# A nanobody against elongation factor P lysine hydroxylase: substitution notebook

Target, elongation factor P lysine hydroxylase: MNSTHHYEQLIEIFNSCFADDFNTRLIKGDDEPIYLPADAEVPYNRIVFAHGFYASAIHEISHWCIAGKARRELVDFGYWYCPDGRDAQTQSQFEDVEVKPQALDWLFCVAAGYPFNVSCDNLEGDFEPDRVVFQRRVHAQVMDYLTNGIPERPARFIKALQNYYHTPELTAEQFPWPEALN

Starting nanobody, the first parent, numbered sequentially along the chain: QVQLQESGGGLVQAGGSLRLSCAASGNININFIYGWYRQAPGKERELVASIAGGGYTHYADSVKGRFTISRDNAKNTVYLQMNSLKPEDTAVYYCAAFDRFLPTGDFDDDEPNIYWGQGTQVTVSS

Predicted structure:
Amino acid sequence: MNSTHHYEQLIEIFNSCFADDFNTRLIKGDDEPIYLPADAEVPYNRIVFAHGFYASAIHEISHWCIAGKARRELVDFGYWYCPDGRDAQTQSQFEDVEVKPQALDWLFCVAAGYPFNVSCDNLEGDFEPDRVVFQRRVHAQVMDYLTNGIPERPARFIKALQNYYHTPELTAEQFPWPEALN
Amino acid sequence: QVQLQESGGGLVQAGGSLRLSCAASGNININFIYGWYRQAPGKERELVASIAGGGYTHYADSVKGRFTISRDNAKNTVYLQMNSLKPEDTAVYYCAAFDRFLPTGDFDDDEPNIYWGQGTQVTVSS
Repeated sequence: MNSTHHYEQLIEIFNSCFADDFNTRLIKGDDEPIYLPADAEVPYNRIVFAHGFYASAIHEISHWCIAGKARRELVDFGYWYCPDGRDAQTQSQFEDVEVKPQALDWLFCVAAGYPFNVSCDNLEGDFEPDRVVFQRRVHAQVMDYLTNGIPERPARFIKALQNYYHTPELTAEQFPWPEALN
Repeated sequence: QVQLQESGGGLVQAGGSLRLSCAASGNININFIYGWYRQAPGKERELVASIAGGGYTHYADSVKGRFTISRDNAKNTVYLQMNSLKPEDTAVYYCAAFDRFLPTGDFDDDEPNIYWGQGTQVTVSS
């Protein structure tokens, strides 16, 4: 019965890392992801991920890890919400914003022993050549983190994932270069 | 570049109302997050209200129930309706905009991509 990965585990791990010093908890939501700052009714910040999917929770955590202090004071309706009618230039800017979060997704997935796929479902134009180019940008960002250091919040979460799932230290060999199909 | 121009400030008696406007122009898009901040003399600037895509809003506890943030996407304008004003609401009110498509600072870096207006004075007399 047991799959080795349940979103409840991510809730436990995340809250153990960040509930006290960041006053932030991971919450399972329904259909739409959202970040909600603390208020008098709910005195902690909430990262709400959609549908109870493990990968969705990982992705919202990744975006939260990148968000600076000013952004964490604001309500934010997830990065899945794309502007209607945007041209190709706006789509390229959206992809630029997704490189770092998806690099963290990859690092978190490997630390959890969970399969990683670059999320092209959140991007327009997931035709094979465009997808590989984006995947390679994400790979380059992973290599940069491994070489130059992983910032504090994601590094803490990686360590907690490794301890919980008993996975080895991260190495470059765990992140294969994306290949185009022959 | 993005420019923000606030208007609608002024002097009002306690219990009164004001409506602030923030007109955004330049290279803007529908995914901007907007906030109203205020700074009273001798205090730090504080978030009063914010509005994101999909109509989601958040309010500071001190103004909840009295203030309403809204946006008109066709006019690229954000409003703050302030009702039941109190002397402690006296401050300079600033509009801020966050472009979700610009890189944030590196994690806890405090250089987010924020555009600020010049501010509008609100004075509530007792």

Nothing here was measured: the structures and the effects on binding are all computational predictions.

## F101E/D108G

F101E/D108G was predicted to have essentially no effect on binding, so the parent stayed as it was. Both positions lie in CDR3. The parent's Phe101 rested against target Gln93 and Phe94; Glu101 instead formed a salt bridge with target Arg86 and touched Thr90. Position 108 had no steady contact before, and Gly108 only grazed Gly68. The new charge pairing may have made up for the lost aromatic contact.

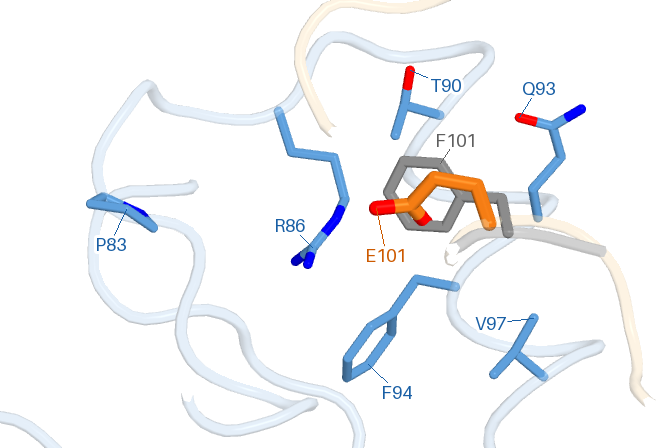
Close-up of F101E near target Arg86, Thr90, Gln93 and Phe94, with the old side chain gray, the new one orange and the target's residues blue. Dashes in these pictures mark polar contacts in a single prediction; some don't hold up in repeat predictions, and the text doesn't count them.

## N29T/A52G/F101I/T104S

Once N29T/A52G/F101I/T104S was made, the binder was predicted to grip the target far more loosely than the parent, which was kept. In the parent, Ala52 (CDR2) touched target Val75, Phe101 (CDR3) covered Gln93 and Phe94, and the Thr104 side chain (CDR3) hydrogen-bonded to the Ile66 backbone. Asn29 (CDR1) had no steady contact. The candidate's placement on the target could not be modelled dependably, so no single substitution can be blamed.

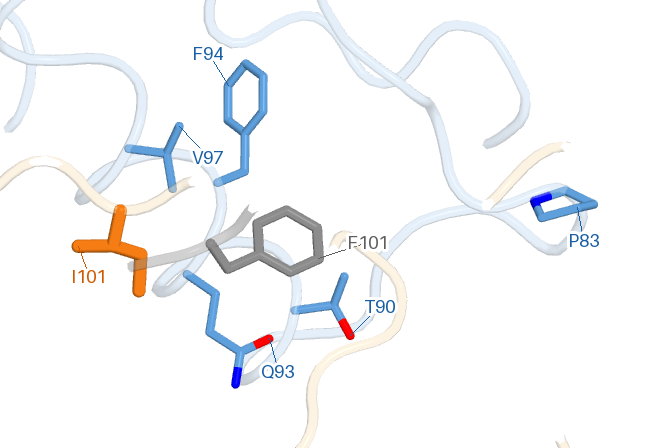
Close-up of F101I with target Thr90, Gln93, Phe94 and Val97.

## G54R/F101L

Against the parent, G54R/F101L likely won on binding, and both substitutions were carried into the new parent. Gly54, in CDR2, had offered no steady contact. Arg54 made a salt bridge with target Glu32, lay against Phe77 and hydrogen-bonded to Tyr81. In CDR3, Leu101 left Gln93 and Phe94 for Trp80. Arg54's positive charge probably suited acidic Glu32, though the pair was not separated here.

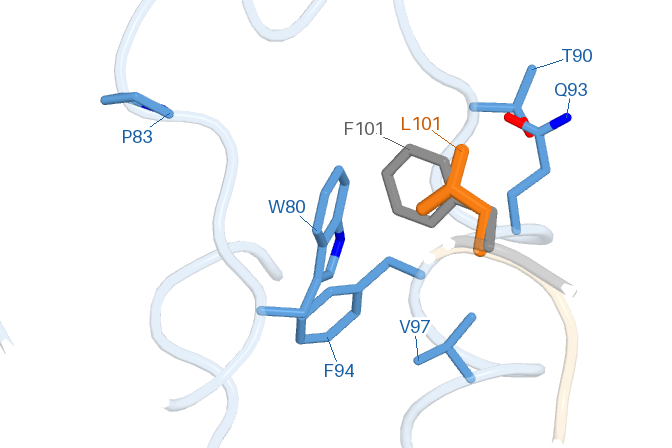
Close-up of F101L with target Trp80, Gln93, Phe94 and Val97.

## L101F/I114Y

Carrying L101F/I114Y, the candidate was probably a weaker binder than the parent, and neither substitution was kept. Phe101 gave up Trp80 and returned to target Gln93 and Phe94. At the end of CDR3, Ile114 had only brushed Ala70, whereas the Tyr114 side chain hydrogen-bonded to that residue's backbone. Arg100 and Pro112 also gained contacts, so the contacts do not explain the loss.

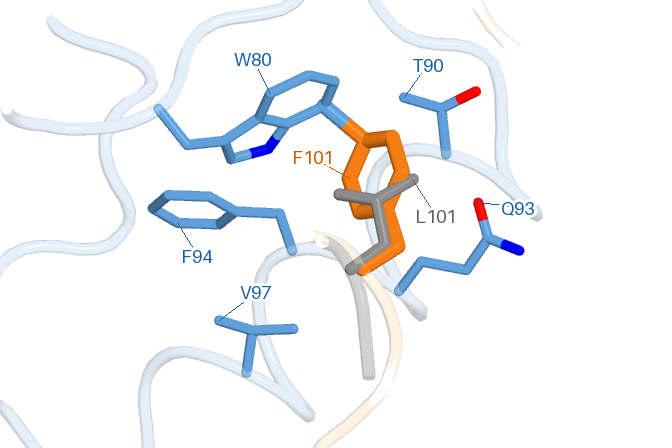
Close-up of L101F with target Trp80, Gln93, Phe94 and Val97.

## F98M/L101F

F98M/L101F was predicted to weaken binding, and the parent stood. Both residues are in CDR3. Phe98 had covered target Ala70 and Leu74; Met98 kept Leu74 but exchanged Ala70 for Arg71. Phe101 now reached His63, Trp80 and Val97, a different setting from the previous trial. Arg100 lost its contact with Phe77. Met98's lack of an aromatic ring may have mattered, but the two substitutions came together.

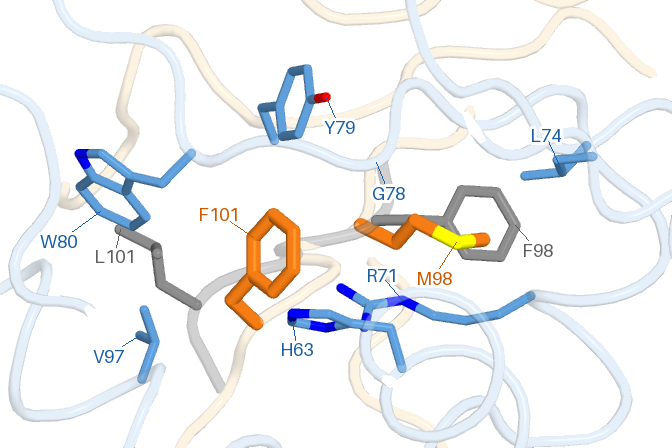
Close-up of L101F and F98M, the old binder laid onto the new pose, with target Arg71, Leu74, Trp80 and Val97.

## I33L/G53L/R100M/D108Y

Once I33L/G53L/R100M/D108Y was made, the binder was predicted to grip the target more loosely than the parent, which remained in place. Leu33 (CDR1) kept target Leu74 but lost Asp76. Leu53 (CDR2) gained Phe77 and Tyr81. In CDR3, Met100 lost Arg100's salt bridge with Asp76 while its backbone hydrogen-bonded to Arg71, and Tyr108 met Pro151. The whole pose shifted, and framework Lys64 lost its salt bridge with target Asp39, which may have contributed.

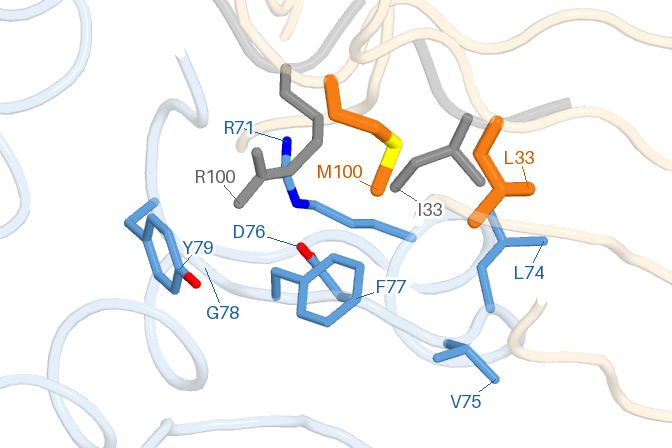
Close-up of R100M and I33L with target Arg71, Leu74, Asp76 and Phe77.

## Y56N/H58E/R100Y/F107W

Against the parent, Y56N/H58E/R100Y/F107W likely lost on binding by a wide margin, and nothing was carried forward. In CDR2, Tyr56 had hydrogen-bonded to target Glu32 and covered Ile34, Val75 and Phe77, while His58 touched Pro37, Asp39 and Val75. In CDR3, Arg100 paired with Asp76, and Phe107 sat among Cys65, Ile66, Leu104, Pro151 and Pro154. No dependable placement emerged for the candidate, so the culprit stays unknown.

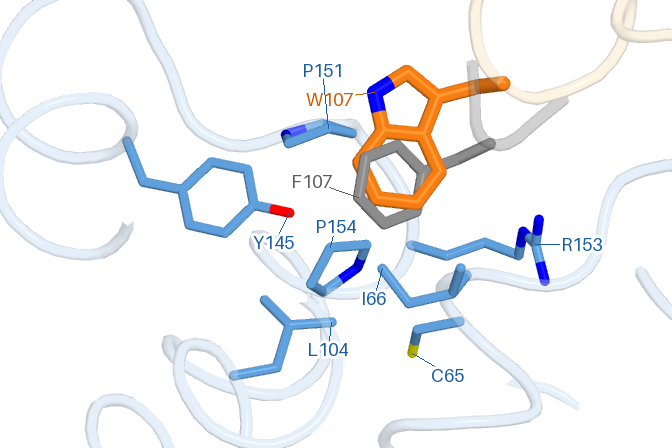
Close-up of F107W with target Cys65, Ile66, Leu104, Pro151 and Pro154.

## N31Y/A52E/G53P/I114T

Carrying N31Y/A52E/G53P/I114T, the candidate was probably a weaker binder than the parent, which was retained. Tyr31 (CDR1) found new contacts with target Cys82, Pro83 and Thr90. In CDR2, Glu52 reached Val75, Asp76 and Phe77, and Pro53 met Phe77. Thr114 (CDR3) lost Ile114's faint touch on Ala70. Tyr56 also lost its hydrogen bond to Glu32. Placing acidic Glu52 beside acidic Asp76 may have been unfavorable.

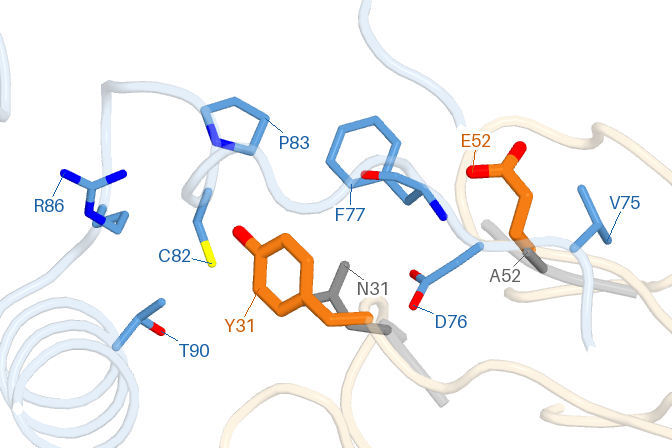
Close-up of N31Y and A52E with target Val75, Asp76, Phe77, Pro83 and Thr90.

## I33F/L102I/P103A/E111Y

I33F/L102I/P103A/E111Y was predicted to weaken binding greatly, so the parent did not change. Ile33 (CDR1) had filled space against target Leu74 and Asp76. The three CDR3 residues had made only light contacts: Leu102 with Val97, Pro103 with Asp96, and Glu111 with Gly68, Ala70 and Arg71. The candidate's modelled position was too uncertain to show what replaced them, so the loss has no assignable cause.

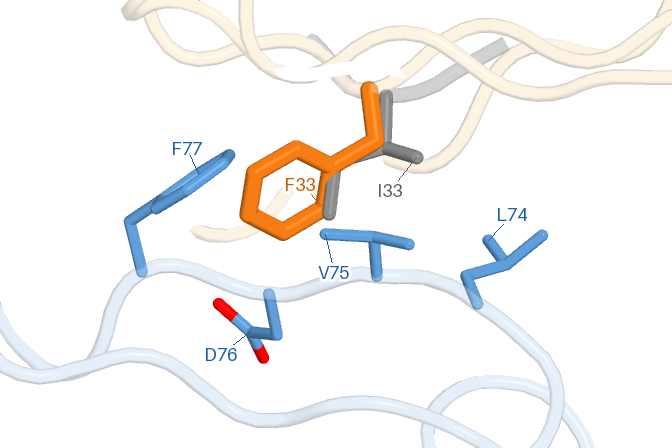
Close-up of I33F with target Leu74, Val75, Asp76 and Phe77.

## R54G/Y56R/L101Q/D106A

Once R54G/Y56R/L101Q/D106A was made, the binder was predicted to grip the target far more loosely than the parent, and it was set aside. In CDR2, Gly54 gave up Arg54's salt bridge with target Glu32, although Arg56 formed one there while losing Val75 and Phe77. In CDR3, Gln101 left Trp80 for Val97, and Ala106 lost a faint touch on Ile66. Arg56 may not have fully replaced Arg54's charge and Tyr56's aromatic surface.

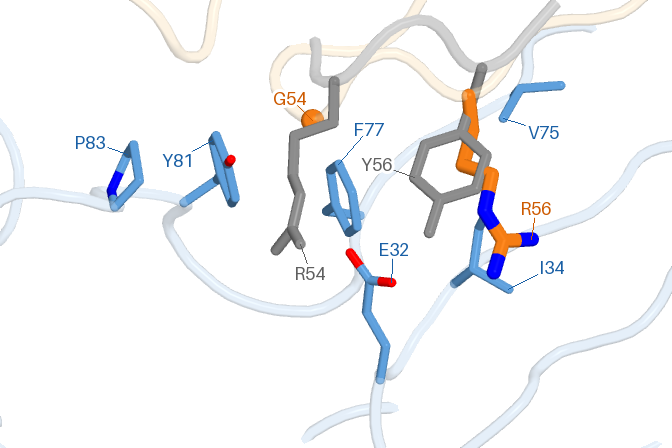
Close-up of Y56R and R54G with target Glu32, Ile34, Val75, Phe77 and Tyr81.

## N31D/G53A/R100L/I114L

Against the parent, N31D/G53A/R100L/I114L likely won on binding, and all four substitutions entered the new parent. Asp31 (CDR1) met target Trp80 and Tyr81, its side chain hydrogen-bonding to the Tyr81 backbone. Ala53 (CDR2) also reached Tyr81. In CDR3, Leu100 gave up the Asp76 salt bridge, and Leu114 had no steady contact. Removing Arg100 from beside like-charged Arg71 may have helped, but the credit cannot be divided.

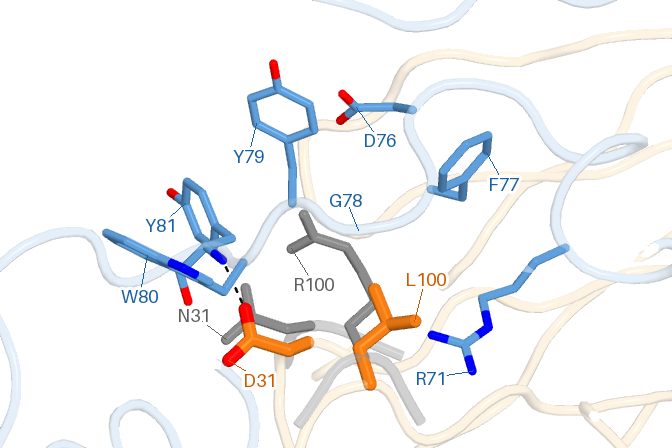
Close-up of R100L and N31D with target Arg71, Asp76, Trp80 and Tyr81.

## R54H/L100Y/F107M/D110F

Carrying R54H/L100Y/F107M/D110F, the candidate was probably a far weaker binder than the parent, which was kept. Arg54 (CDR2) had held salt bridges with target Glu32 and Asp76. In CDR3, Leu100 made light contacts, Phe107 lay among Cys65, Ile66 and Leu104, and Asp110 made a salt bridge with Arg71. The new placement was unreliable. Losing Asp110's negative charge beside Arg71 may have hurt, among other possibilities.

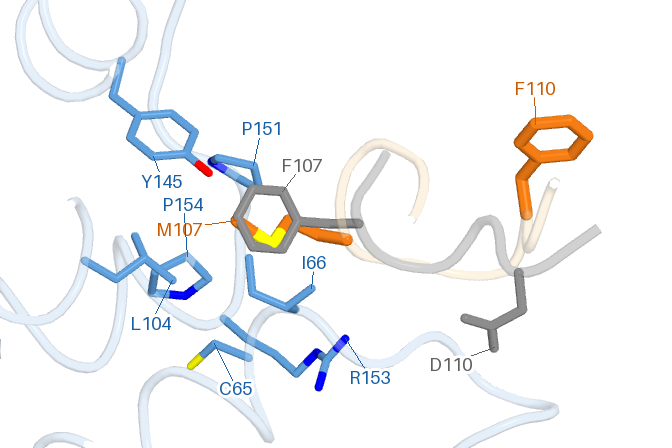
Close-up of F107M and D110F with target Cys65, Ile66, Leu104, Pro151 and Pro154.

## R54T/T57V/H58R/F98L

R54T/T57V/H58R/F98L was predicted to weaken binding greatly, and the parent held. In CDR2, Thr54 kept only a contact with target Phe77, Val57 lost a slight touch on Val75, and Arg58 kept Pro37 and Val75 while its side chain hydrogen-bonded to the Ala38 and Glu73 backbones. Leu98 (CDR3) lost Ala70. Uncharged Thr54 could no longer pair with Glu32 and Asp76, a plausible part of the loss.

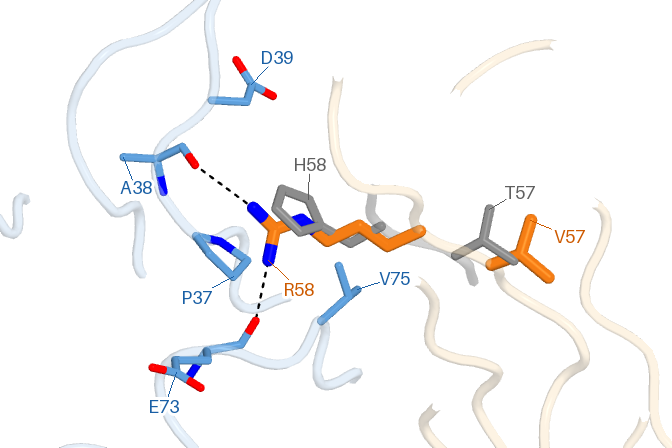
Close-up of H58R and T57V with target Pro37, Ala38, Glu73 and Val75.

## P103V/D108E

Once P103V/D108E was made, the binder was predicted to grip the target about as tightly as the parent, and neither substitution was adopted. Both are in CDR3. Val103 kept target Asp96 and Val97. Glu108 preserved Asp108's salt bridges with Arg72 and Arg153 and added a backbone-to-backbone hydrogen bond with Lys69, while Asp31 lost its contacts. The unchanged negative charge at 108 fits the near-tie.

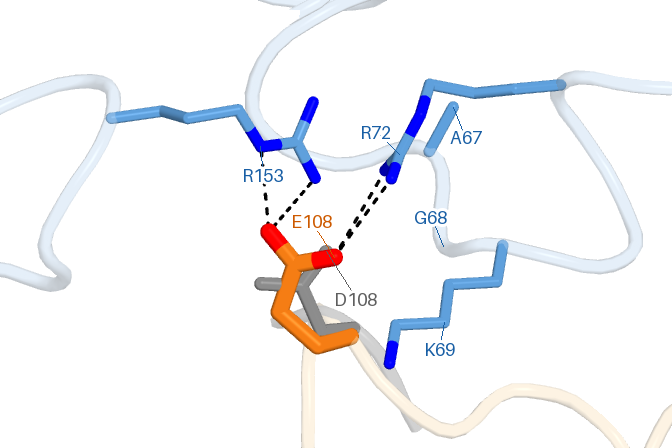
Close-up of D108E with target Gly68, Lys69, Arg72 and Arg153.

## S50R/H58S/L102F/P103L

Against the parent, S50R/H58S/L102F/P103L likely lost on binding by a wide margin, and the parent survived. In CDR2, Ser50 had lightly touched target Leu74 and Val75, and His58 met Pro37 and Val75. In CDR3, Leu102 grazed Val97, and Pro103 met Asp96 and Val97. No trustworthy placement was obtained for the candidate, so the contacts cannot say which change did the damage.

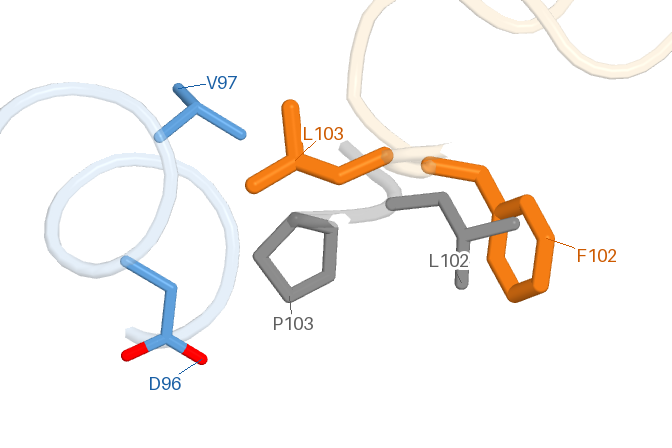
Close-up of P103L and L102F with target Asp96 and Val97.

## Y34L/F98Y/L102R/D108E

Carrying Y34L/F98Y/L102R/D108E, the candidate was probably a stronger binder than the parent, and all four substitutions were carried forward. Position 34 (CDR1) had no steady contact before or after. In CDR3, Tyr98 kept target Ala70, Arg71 and Leu74, Arg102 still only grazed Val97, and Glu108 held Arg72 and Arg153 while also meeting Lys69. Ser50 gained a side-chain hydrogen bond to the Val75 backbone. D108E had brought no clear gain alongside P103V, so the source remains unresolved.

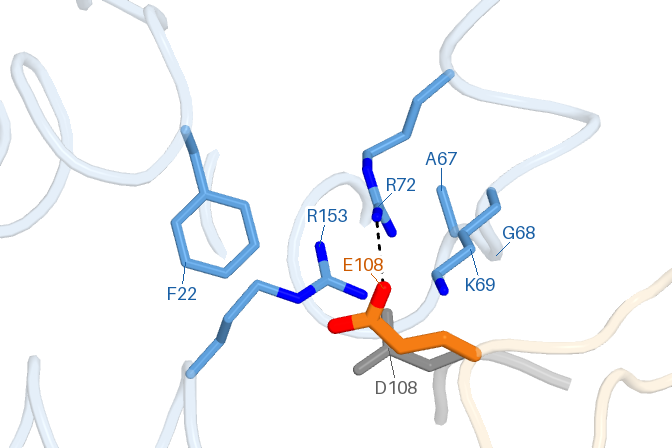
Close-up of D108E with target Gly68, Lys69, Arg72 and Arg153.

## R54K/Y98F/L100R/R102L

R54K/Y98F/L100R/R102L was predicted to weaken binding greatly, and the parent was untouched. Lys54 (CDR2) kept target Phe77 but lost the salt bridge with Glu32. In CDR3, Phe98 lost Ala70, and Leu102 still barely reached Val97. Arg100 regained a salt bridge with Asp76, yet again sat near like-charged Arg71. That repulsion may have contributed, as may the other changes.

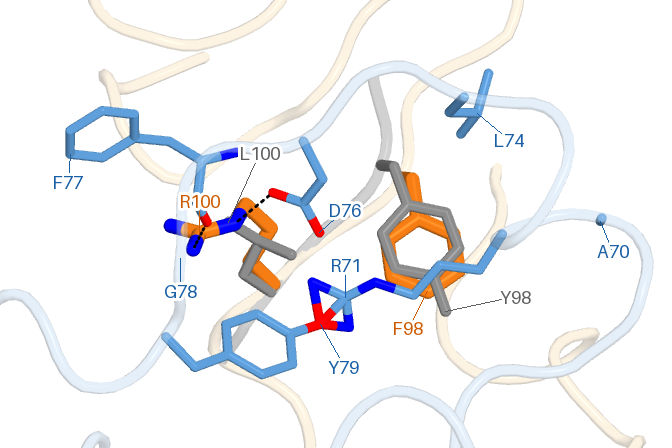
Close-up of L100R and Y98F with target Ala70, Arg71, Leu74, Asp76 and Phe77.

## P103V/D106S

Once P103V/D106S was made, the binder was predicted to grip the target about as tightly as the parent, so the parent stayed. In CDR3, Val103 kept target Val97 and added Asp96, while position 106 had no steady contact before or after. Two small nonpolar side chains at 103 may simply be interchangeable here.

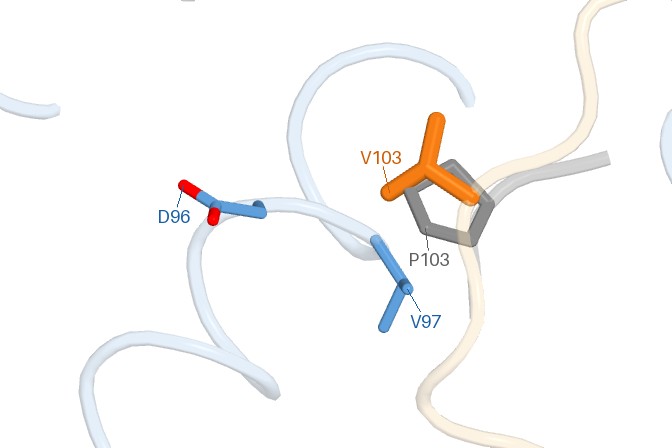
Close-up of P103V with target Asp96 and Val97.

## The overall best

The best design was the parent formed by Y34L/F98Y/L102R/D108E, on top of the earlier gains. It was predicted to bind far more strongly than the starting nanobody.

Final nanobody: QVQLQESGGGLVQAGGSLRLSCAASGNINIDFILGWYRQAPGKERELVASIAARGYTHYADSVKGRFTISRDNAKNTVYLQMNSLKPEDTAVYYCAAYDLLRPTGDFEDDEPNLYWGQGTQVTVSS

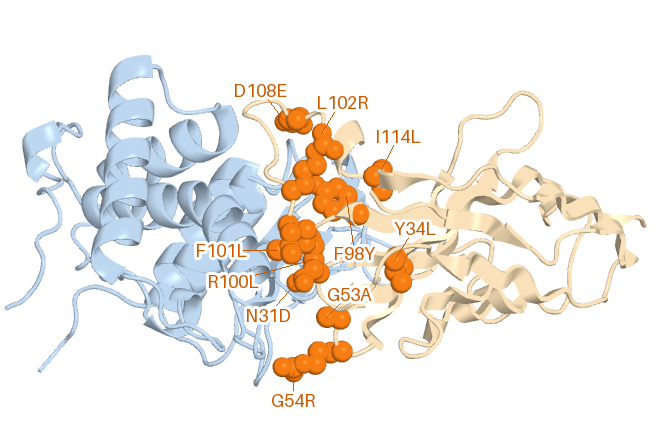
The whole final complex, target pale blue and binder pale orange, with the side chains that differ from the start as orange spheres.

## What this target wants from a binder

The predictions favored matching charge on two sides of the site. Near target Glu32, they favored Arg at binder position 54: Gly, His, Thr and Lys there all came with large losses, though always alongside other changes. Near target Lys69, Arg72 and Arg153, an acid at 108 fits well, with Asp and Glu close to interchangeable. Asp110 serves the same basic region, and its one replacement, Phe, accompanied a large loss.

Between these sides, the predictions favored snug, mostly nonpolar contacts. Position 98 seems to want an aromatic ring against Ala70, Arg71 and Leu74; Met and Leu appeared only in weaker candidates. Ile33 and Ala52 suit the surface around Leu74, Val75 and Asp76, and Leu fits at 100 and 101. Tyr56 and His58 are best left alone, since every replacement tried came with a large loss. Position 103 accepted Pro or Val, but Ala and Leu arrived in much weaker candidates.

The predictions advise against Arg at 100 beside target Arg71 in the later design, an acid at 52 near Asp76, and replacing Phe107 with Trp or Met. Most of these cautions come from combined substitutions, so they are leads to test singly, not settled rules.